# Antibody Fv substitutions against a DUF952 domain-containing protein

The binder, an antibody Fv, covers a patch of short helices, loops and a little strand on a DUF952 domain-containing protein. This surface mixes nonpolar side chains with acidic ones.

Target sequence: MALIFHLTYKDAWEAAKPTGEYAAPSLVEEGFIHCSKDIPQLLKVSARLYPGDANLLVLDVDLDKLNSPIKEEPSRSGEIYPHIYGMLNADAVVRERVLKVDADGQHFLEV

Starting binder: VH: QVQLKESGPGLVAPSQSLSITCTVSGFSLTDSFVNWVRQPPGKGLEWLGMIFSDGLTLYNSALKSRLSISKDNSKSQVFLKMNSLHTDDTARYYCARSERAYFKYWGQGTTLTVSS VL: DIQMTQSPASLSASVGETVTITCRASGNLYGYLAWYQQKQGKSPQLLVYYASNLADGVPSRFSGSGSGTQYSLKINSLQPEDFGSYYCQHSFILPFTFGGGTKLEIK

This is the structural model for those sequences.
């Protein structure tokens, strides 16, 4: 099972889940949904873009169930990120985890 | 200069189908996103859907069963098709180019009246 | 769907006055909000994006502010060309929805 990870606001995912498909704001803004190849990459994104934000979920996306194509594209730093070019079908999400904030304001996931 | 212009039949009977055409100039449909928005007389704005540069379409769920958006990149045209028209579909229909989810460039709009 | 409630629905003001139009969302927009002006018989024109960024060519007497579920458009020192209708629009989740509009009329 090949997984990629998407960082989302809780209320965006909760609104999308019953409809069966999800569009992050970036899909409409940029034409694709930002994902991470692994949790360490995701945590770098969360620290940079959402420091201390307690409103976040991590979605585990199963590539075998995903209906939309993936492109692996470099960031400004040259690091490769997976991008979903289309809607994320909800049944491709196999796990949801609250991205927690510790006493120092750092994001972490419970095992 | 970025321009969008809508054209349509003007008057259509209920239960019929229509096509409204958005003709664009000053930009390419292969690197832009085009939206459809309507405004009933004397009322506010309603987003209908959009087509991406790569041809992906998104629709307002309330209207999805009756709408189809398509384009012809070589003719610089975007099409809105609507089936099973109701009198409630009477409105001015706009196409608008979005960048970063906001609508900076709008056509002048075309009026559709749905009446017996 | 996120509902957008705009207030007031109509507003009368004189040239030179300062007015504020508000938009309340049924859920957090995280700043994904735009404002549009529509003059009678014309198409909408973008004023503000991402809650507070002024679109190119828009006079500096316009400003947007807010966060969470509550956003405002402020117009300082009204000019004759500012009368018309104003709409907020969110882009946080689909579908995009607009506020019901505020008609700004000359007193």
């Amino acid at each position: 099972m090949a997984l990629i990870f998407h960082l989302t606001y809780k209320d965006a995912w909760e609104a999308a889940k019953p409809t069966g498909e999800y569009a992050a704001p970036s899909l409409v803004e940029e034409g694709f949904i930002h994902c991470s190849k692994d949790i360490p990459q995701l945590l770098k994104v969360s620290a940079r873009l959402y420091p201390g934000d307690a409103n976040l979920l991590v979605l585990d996306v199963d590539l075998d169930k995903l209906n939309s194509p993936i492109k692996e594209e470099p960031s400004r730093s040259g690091e490769i990120y997976p991008h979903i070019y289309g809607m994320l079908n909800a049944d491709a999400v196999v796990r949801e985890r609250v991205l927690k904030v510790d006493a120092d304001g750092q994001h972490f996931l419970e095992v | 200069q970025v321009q969008l212009k809508e054209s349509g039949p003007g008057l259509v009977a209920p239960s019929q189908s229509l096509s409204i055409t958005c003709t664009v100039s000053g930009f390419s449909l292969t690197d832009s996103f085009v939206n459809w928005v309507r405004q009933p007389p004397g009322k506010g704005l309603e987003w209908l859907g959009m087509i991406f540069s790569d041809g992906l379409t998104l629709y307002n769920s309330a209207l999805k069963s009756r709408l189809s958006i398509s384009k012809d990149n070589s003719k610089s045209q975007v099409f809105l098709k609507m089936n099973s028209l109701h009198t409630d579909d009477t409105a001015r229909y706009y196409c608008a180019r979005s960048e970063r989810a906001y609508f900076k460039y709008w056509g002048q709009g075309t009026t559709l009246t749905v009446s017996s | 769907d996120i509902q957008m409630t705009q207030s007031p629905a109509s507003l009368s003001a004189s040239v030179g006055e300062t007015v504020t139009i508000t938009c309340r969302a049924s859920g957090n927009l995280y700043g994904y909000l735009a404002w549009y002006q529509q003059k009678q018989g014309k198409s909408p024109q973008l004023l503000v994006y991402y809650a507070s960024n002024l679109a190119d060519g828009v006079p500096s007497r316009f400003s947007g502010s807010g966060s969470g579920t509550q956003y405002s458009l402020k117009i300082n020192s009204l000019q004759p060309e500012d009368f018309g209708s104003y709409y907020c629009q969110h882009s946080f989740i689909l579908p995009f929805t607009f506020g019901g509009g505020t008609k700004l009329e000359i007193k």

All structures and effects reported here come from computational prediction, and none is measured. Binder residues are labelled HC (heavy chain) or LC (light chain), and unlabelled residues are the target's. Numbering is sequential along each chain, rather than following an antibody scheme. Each trial modifies the template, meaning the best design so far.

## Trial 1

The substitution is LC phenylalanine 92 to aspartate, in CDR-L3, where the ring lies against Tyr9, Asp11, Ala12 and Pro25. In this variant, binding is expected to decrease greatly relative to the template.

No reliable pose emerges. Losing a broad nonpolar surface while placing negative charge near Asp11 is a plausible cause. The template is unchanged.

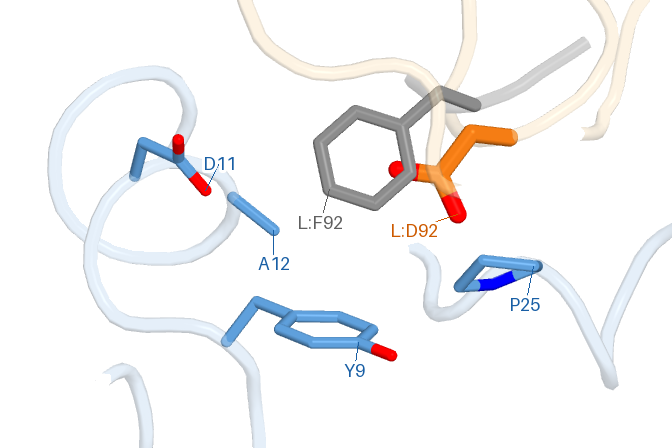
LC phenylalanine 92 to aspartate, laid onto the earlier design's pose near Tyr9, Asp11, Ala12 and Pro25, with the old side chain gray, the new one orange and target residues blue. Each close-up shows one of several predicted models, with close polar atoms joined by dashes; the text follows the consensus of the predictions, so the two can differ.

## Trial 2

HC phenylalanine 52, which contacts Leu27, Val28 and Gly31 from CDR-H2, changes to leucine. This binder is predicted to bind more strongly than the template.

The leucine only grazes Leu27 and Gly31, while HC Phe33 gains contact with Val28. A smaller side chain may let its neighbour settle against the target. The variant becomes the template.

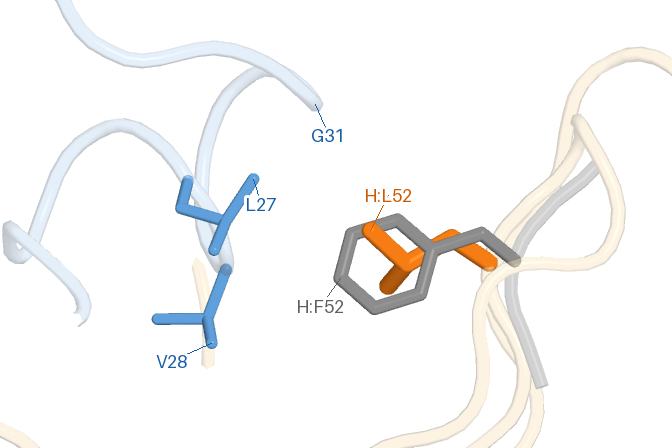
HC phenylalanine 52 to leucine, with Leu27, Val28 and Gly31.

## Trial 3

HC alanine 101 in CDR-H3, now only brushing Val28 and Glu29, changes to lysine. There is reason to expect that this makes binding weaker.

The lysine rests against Val28 but forms no salt bridge with Glu29. HC Leu52 gains contact with Leu27, and LC Tyr32 loses Pro25. The long, charged side chain may disturb the fit without finding a partner. HC Ala101 stays.

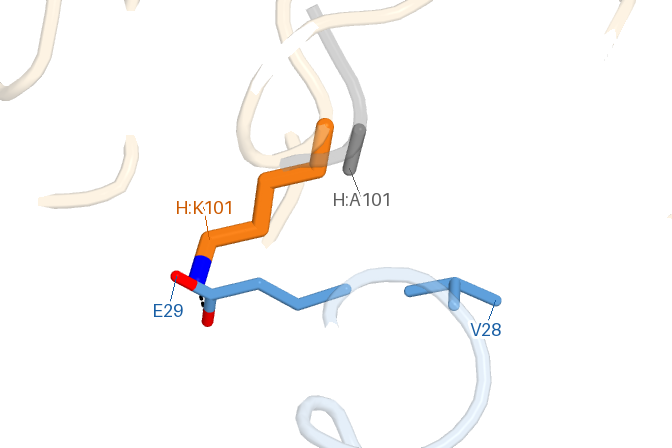
HC alanine 101 to lysine, with Val28 and Glu29.

## Trial 4

The substitution is HC leucine 56 to valine, at a CDR-H2 position touching Leu27. With the template as the baseline, it raises predicted affinity.

The valine sits against Gly86 instead, HC Leu52 takes up contact with Leu27, and LC Phe92 loses Pro25. The shorter side chain may let CDR-H2 nestle closer to the target. HC Val56 is carried forward.

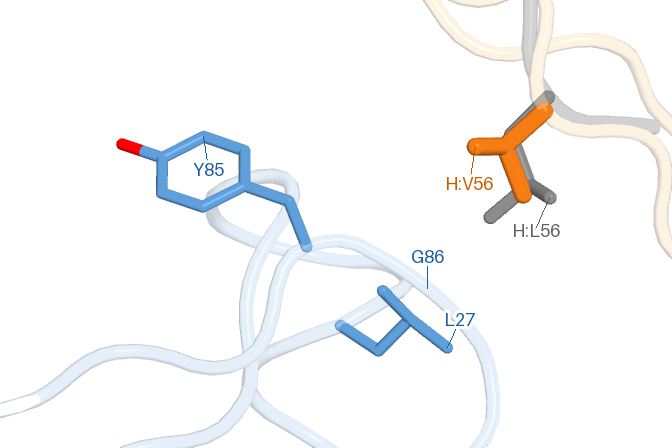
HC leucine 56 to valine, with Leu27, Tyr85 and Gly86.

## Trial 5

This trial combines HC valine 56 to isoleucine with LC tyrosine 30 to aspartate. The valine touches Gly86, while the CDR-L1 tyrosine lies against Tyr9 and Asp11 and hydrogen bonds to the latter. With both in place, binding is expected to fall far below that of the template.

The isoleucine reaches Tyr85 as well as Gly86. The aspartate retains only Tyr9, although LC Asn28 now hydrogen bonds to Asp11 and LC Tyr32 meets Tyr9. Repulsion from Asp11 is plausible, but the two effects cannot be separated. Neither substitution is kept.

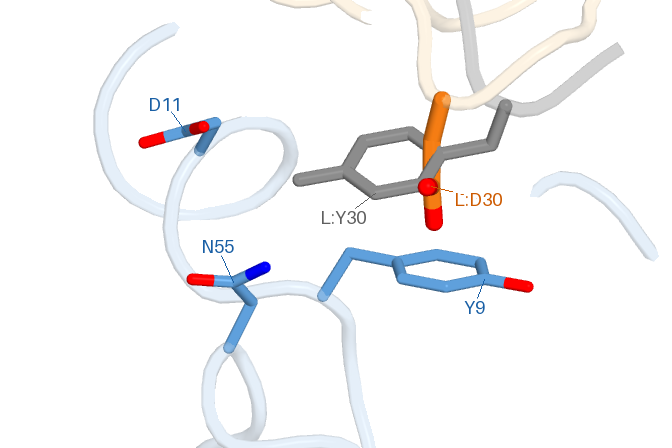
LC tyrosine 30 to aspartate, with Tyr9, Asp11 and Asn55.

## Trial 6

LC tyrosine 30, the partner of Tyr9 and Asp11, changes to arginine on its own. This binder is predicted to bind about as strongly as the template.

The arginine keeps contact with Tyr9 and forms a salt bridge with Asp11, and LC Phe92 regains Pro25. Arginine seems to do the tyrosine's job, offering a flat surface and a hydrogen bond donor. The template retains tyrosine.

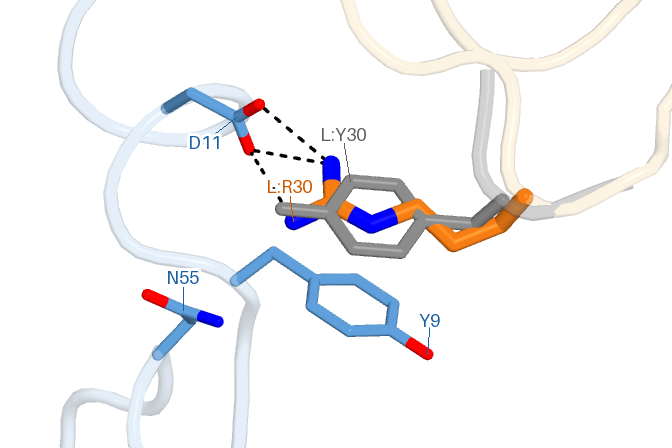
LC tyrosine 30 to arginine, with Tyr9, Asp11 and Asn55.

## Trial 7

HC alanine 101 to tyrosine is paired with LC tyrosine 30 to methionine. The alanine lightly touches Val28 and Glu29, and the original tyrosine engages Tyr9 and Asp11. There is reason to expect that the pair makes binding much weaker.

The complex cannot be modelled with confidence. A ring may crowd the alanine's site, and methionine cannot donate a hydrogen bond to Asp11, so either could be responsible. Both are dropped.

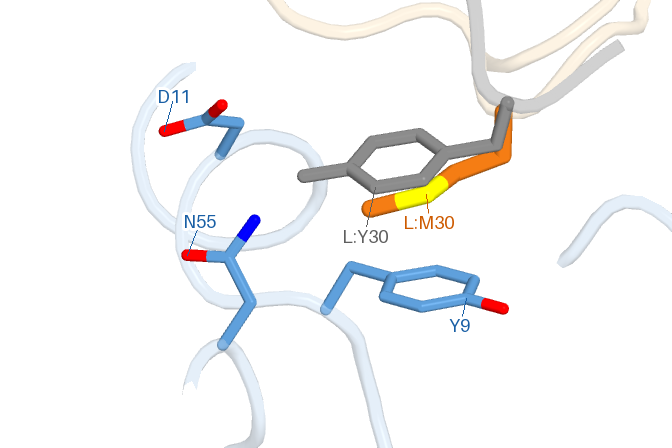
LC tyrosine 30 to methionine, with Tyr9, Asp11 and Asn55.

## Trial 8

The substitutions are HC aspartate 54 to glycine and HC leucine 58 to arginine, both in CDR-H2. The aspartate skims Tyr85, and the leucine rests on Leu27 and Met87. Against the template, they sharply lower predicted affinity.

Again the pose is uncertain. Arginine may suit these nonpolar partners poorly, or glycine may loosen the loop. The template stands.

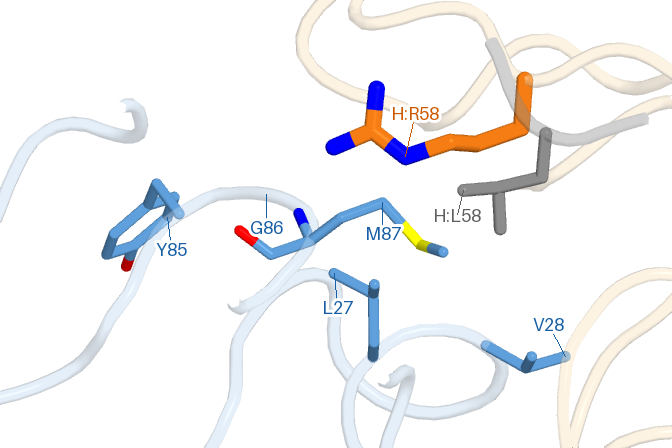
HC leucine 58 to arginine, with Leu27, Val28, Tyr85, Gly86 and Met87.

## Trial 9

HC leucine 58 to methionine accompanies LC phenylalanine 96 to tyrosine. The leucine contacts Leu27 and Met87, and the CDR-L3 phenylalanine contacts Val28. For this variant, binding is expected to decrease greatly.

The methionine keeps Met87 and trades Leu27 for Val28, while the tyrosine still meets Val28. These modest shifts do not explain so large a loss, though an added hydroxyl could be costly beside a nonpolar residue. Neither is retained.

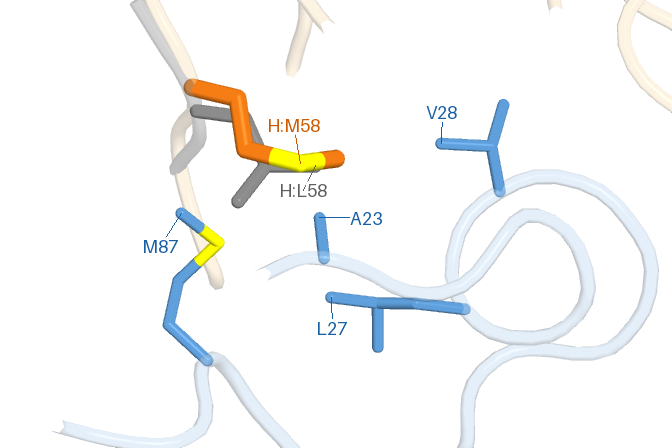
HC leucine 58 to methionine, with Ala23, Leu27, Val28 and Met87.

## Trial 10

HC tyrosine 102, a CDR-H3 residue with no persistent target contact, changes to tryptophan. This binder is predicted to bind about as well as the template.

The tryptophan also stays clear of the target, which probably explains the indifference, although LC Phe92 regains Pro25. HC Tyr102 remains.

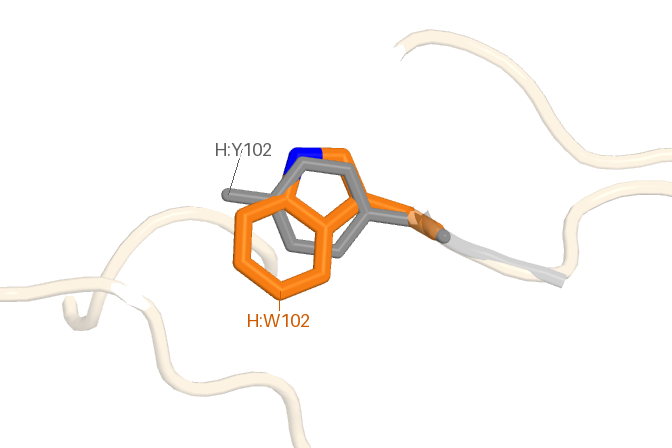
HC tyrosine 102 to tryptophan, with no target residue close enough to be drawn.

## Trial 11

This trial joins HC leucine 52 to isoleucine with LC tyrosine 30 to valine. The leucine lies against Leu27, and the tyrosine against Tyr9 and Asp11. There is reason to expect much weaker binding.

The isoleucine only brushes Leu27 and Gly31, and HC Phe33 picks up Glu29. The valine keeps Tyr9 but loses Asp11. The missing hydrogen bond may matter, though looser packing in CDR-H2 could too. The template is unchanged.

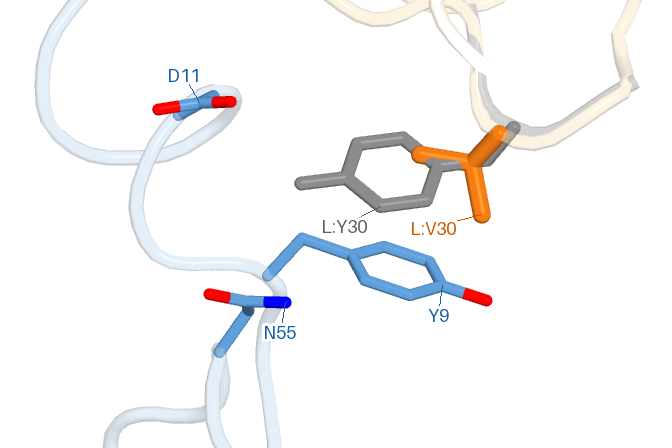
LC tyrosine 30 to valine, with Tyr9, Asp11 and Asn55.

## Trial 12

HC arginine 100 to glycine is paired with LC phenylalanine 96 to leucine. The CDR-H3 arginine grazes Glu29 and Glu30, and the phenylalanine rests on Val28. With the template as the baseline, the pair raises predicted affinity.

The glycine makes only faint contact with Glu29, as does the leucine with Val28. However, HC Leu52 gains Gly31 and LC Tyr32 gains Glu29. Less bulk may let surrounding residues close in, though neither substitution can be credited alone. Both enter the template.

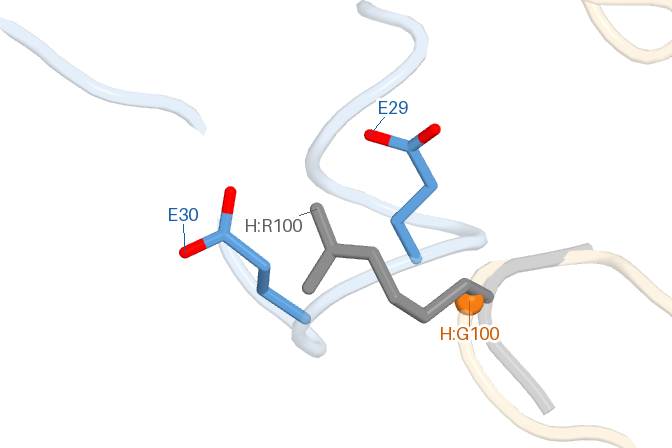
HC arginine 100 to glycine, with Glu29 and Glu30.

## Trial 13

The substitution is LC phenylalanine 92 to valine, replacing a ring that now covers Tyr9, Asp11 and Ala12. Binding is expected to decrease relative to the template.

The valine just skims Ala12, Ala23 and Pro25. Although nonpolar, it appears too short to reach Tyr9 and Asp11. LC Phe92 stays.

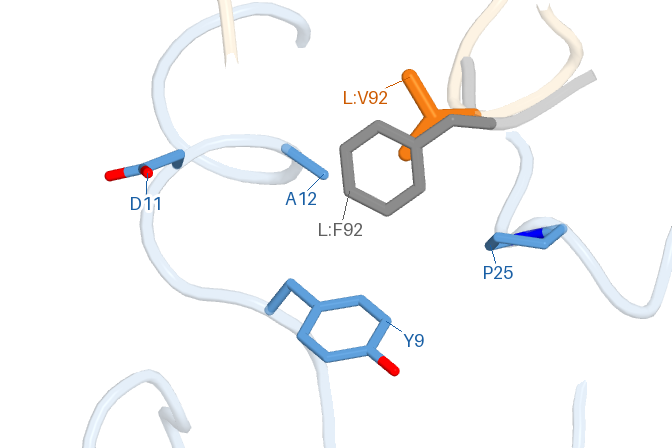
LC phenylalanine 92 to valine, with Tyr9, Asp11, Ala12 and Pro25.

## Trial 14

HC glycine 100, in marginal contact with Glu29, changes to lysine. This binder is predicted to bind about as strongly as the template.

Like the earlier arginine, the lysine grazes Glu29 and Glu30 without a salt bridge. The position seems tolerant, so a small side chain here need not be what helped in trial 12. Glycine is retained.

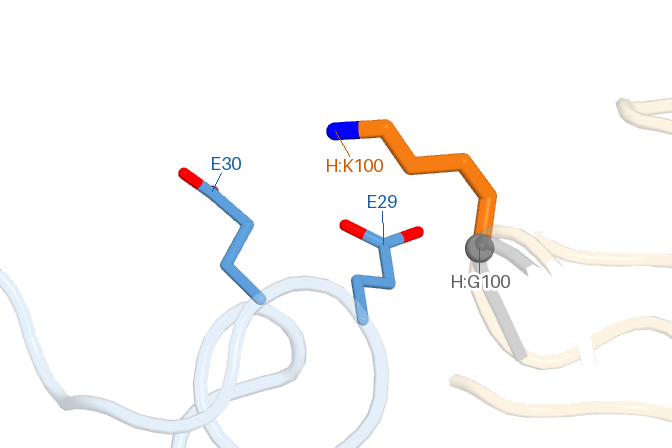
HC glycine 100 to lysine, with Glu29 and Glu30.

## Trial 15

HC phenylalanine 33 to leucine is combined with LC phenylalanine 92 to isoleucine. The first ring, in CDR-H1, contacts Val28, Glu30 and Gly31, and the second contacts Tyr9, Asp11 and Ala12. There is reason to expect that this makes binding far weaker.

The leucine trades Val28 for Glu29, and the isoleucine holds only Ala12. HC Ala101 loses Val28, and LC Tyr32 loses Glu29. Removing both rings probably loosens the interface, with each one's share unknown. Both substitutions are dropped.

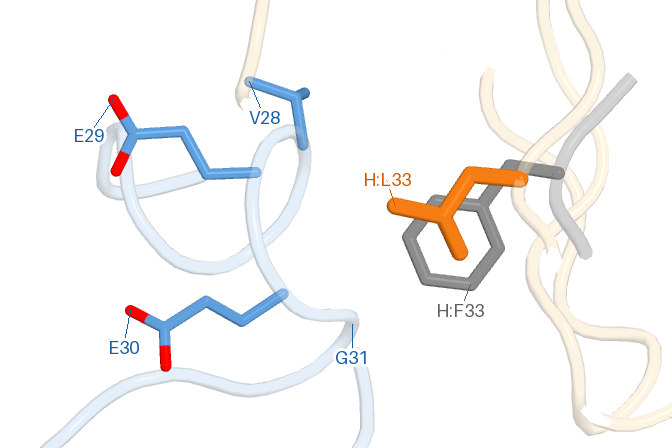
HC phenylalanine 33 to leucine, with Val28, Glu29, Glu30 and Gly31.

## Trial 16

HC leucine 58, which rests on Leu27 and Met87, changes to alanine. Relative to the template, this lowers predicted affinity.

The alanine makes no lasting target contact, and LC Phe92 loses Asp11. A methyl group seems too small to cover this nonpolar patch. HC Leu58 stays.

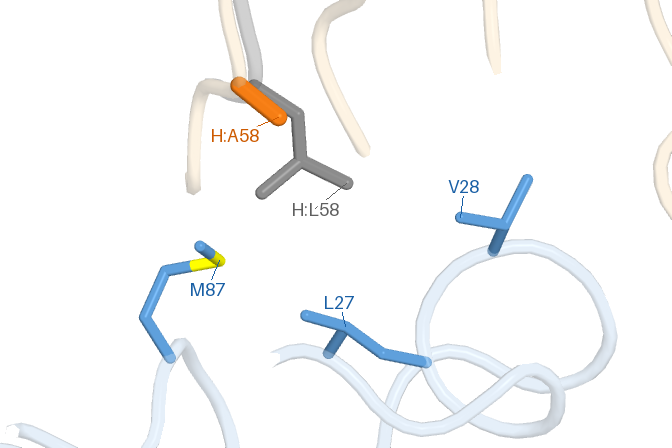
HC leucine 58 to alanine, with Leu27, Val28 and Met87.

## Trial 17

The substitution is LC phenylalanine 92 to glutamate, again at the site facing Tyr9, Asp11 and Ala12. In this variant, binding is expected to decrease.

The glutamate brings negative charge close to Asp11, and HC Leu52 loses Leu27. Repulsion probably adds to the cost of losing the ring. The template is unchanged.

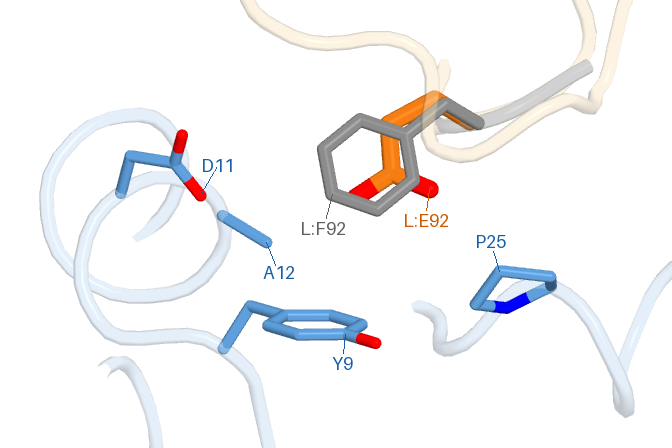
LC phenylalanine 92 to glutamate, with Tyr9, Asp11, Ala12 and Pro25.

## What this target wants

The best design comes from trial 12 and carries HC Leu52, HC Val56, HC Gly100 and LC Leu96. Its interface is modelled confidently, and it is predicted to bind far more strongly than the starting binder.

Final binder: VH: QVQLKESGPGLVAPSQSLSITCTVSGFSLTDSFVNWVRQPPGKGLEWLGMILSDGVTLYNSALKSRLSISKDNSKSQVFLKMNSLHTDDTARYYCARSEGAYFKYWGQGTTLTVSS VL: DIQMTQSPASLSASVGETVTITCRASGNLYGYLAWYQQKQGKSPQLLVYYASNLADGVPSRFSGSGSGTQYSLKINSLQPEDFGSYYCQHSFILPLTFGGGTKLEIK

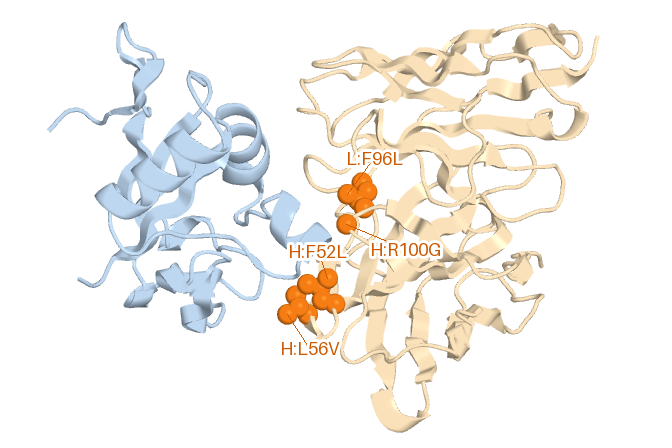
The whole final complex, with the target pale blue, the binder pale orange and side chains that differ from the start as orange spheres.

The predictions favor well-fitted nonpolar side chains around Leu27, Val28, Gly31 and Met87. HC Phe33, HC Met50, HC Leu52, HC Leu58 and HC Ala101 cover this region. Modest trimming helps at HC 52 and HC 56, although the valine is not among the final design's main contacts. Alanine at HC 58 trims too far, and lysine at HC 101 is disfavored.

Beside Tyr9, Asp11 and Ala12, they favor phenylalanine at LC 92 over smaller or acidic residues. At LC 30 they favor tyrosine or arginine, which can both lie against Tyr9 and hydrogen bond to Asp11, although the other replacements were tried only in pairs. LC Tyr32 and LC Tyr50 against Glu29, LC Ile93 on Ala12, LC Leu94 on Ala23 and Met87, and the HC Lys64 salt bridge with Glu21 complete the interface and are untested.

The models argue against negative charge near Asp11 and against giving up its aromatic cover. Adding positive charge near the target's acids, or enlarging a residue that misses the target, brings no predicted gain in these trials.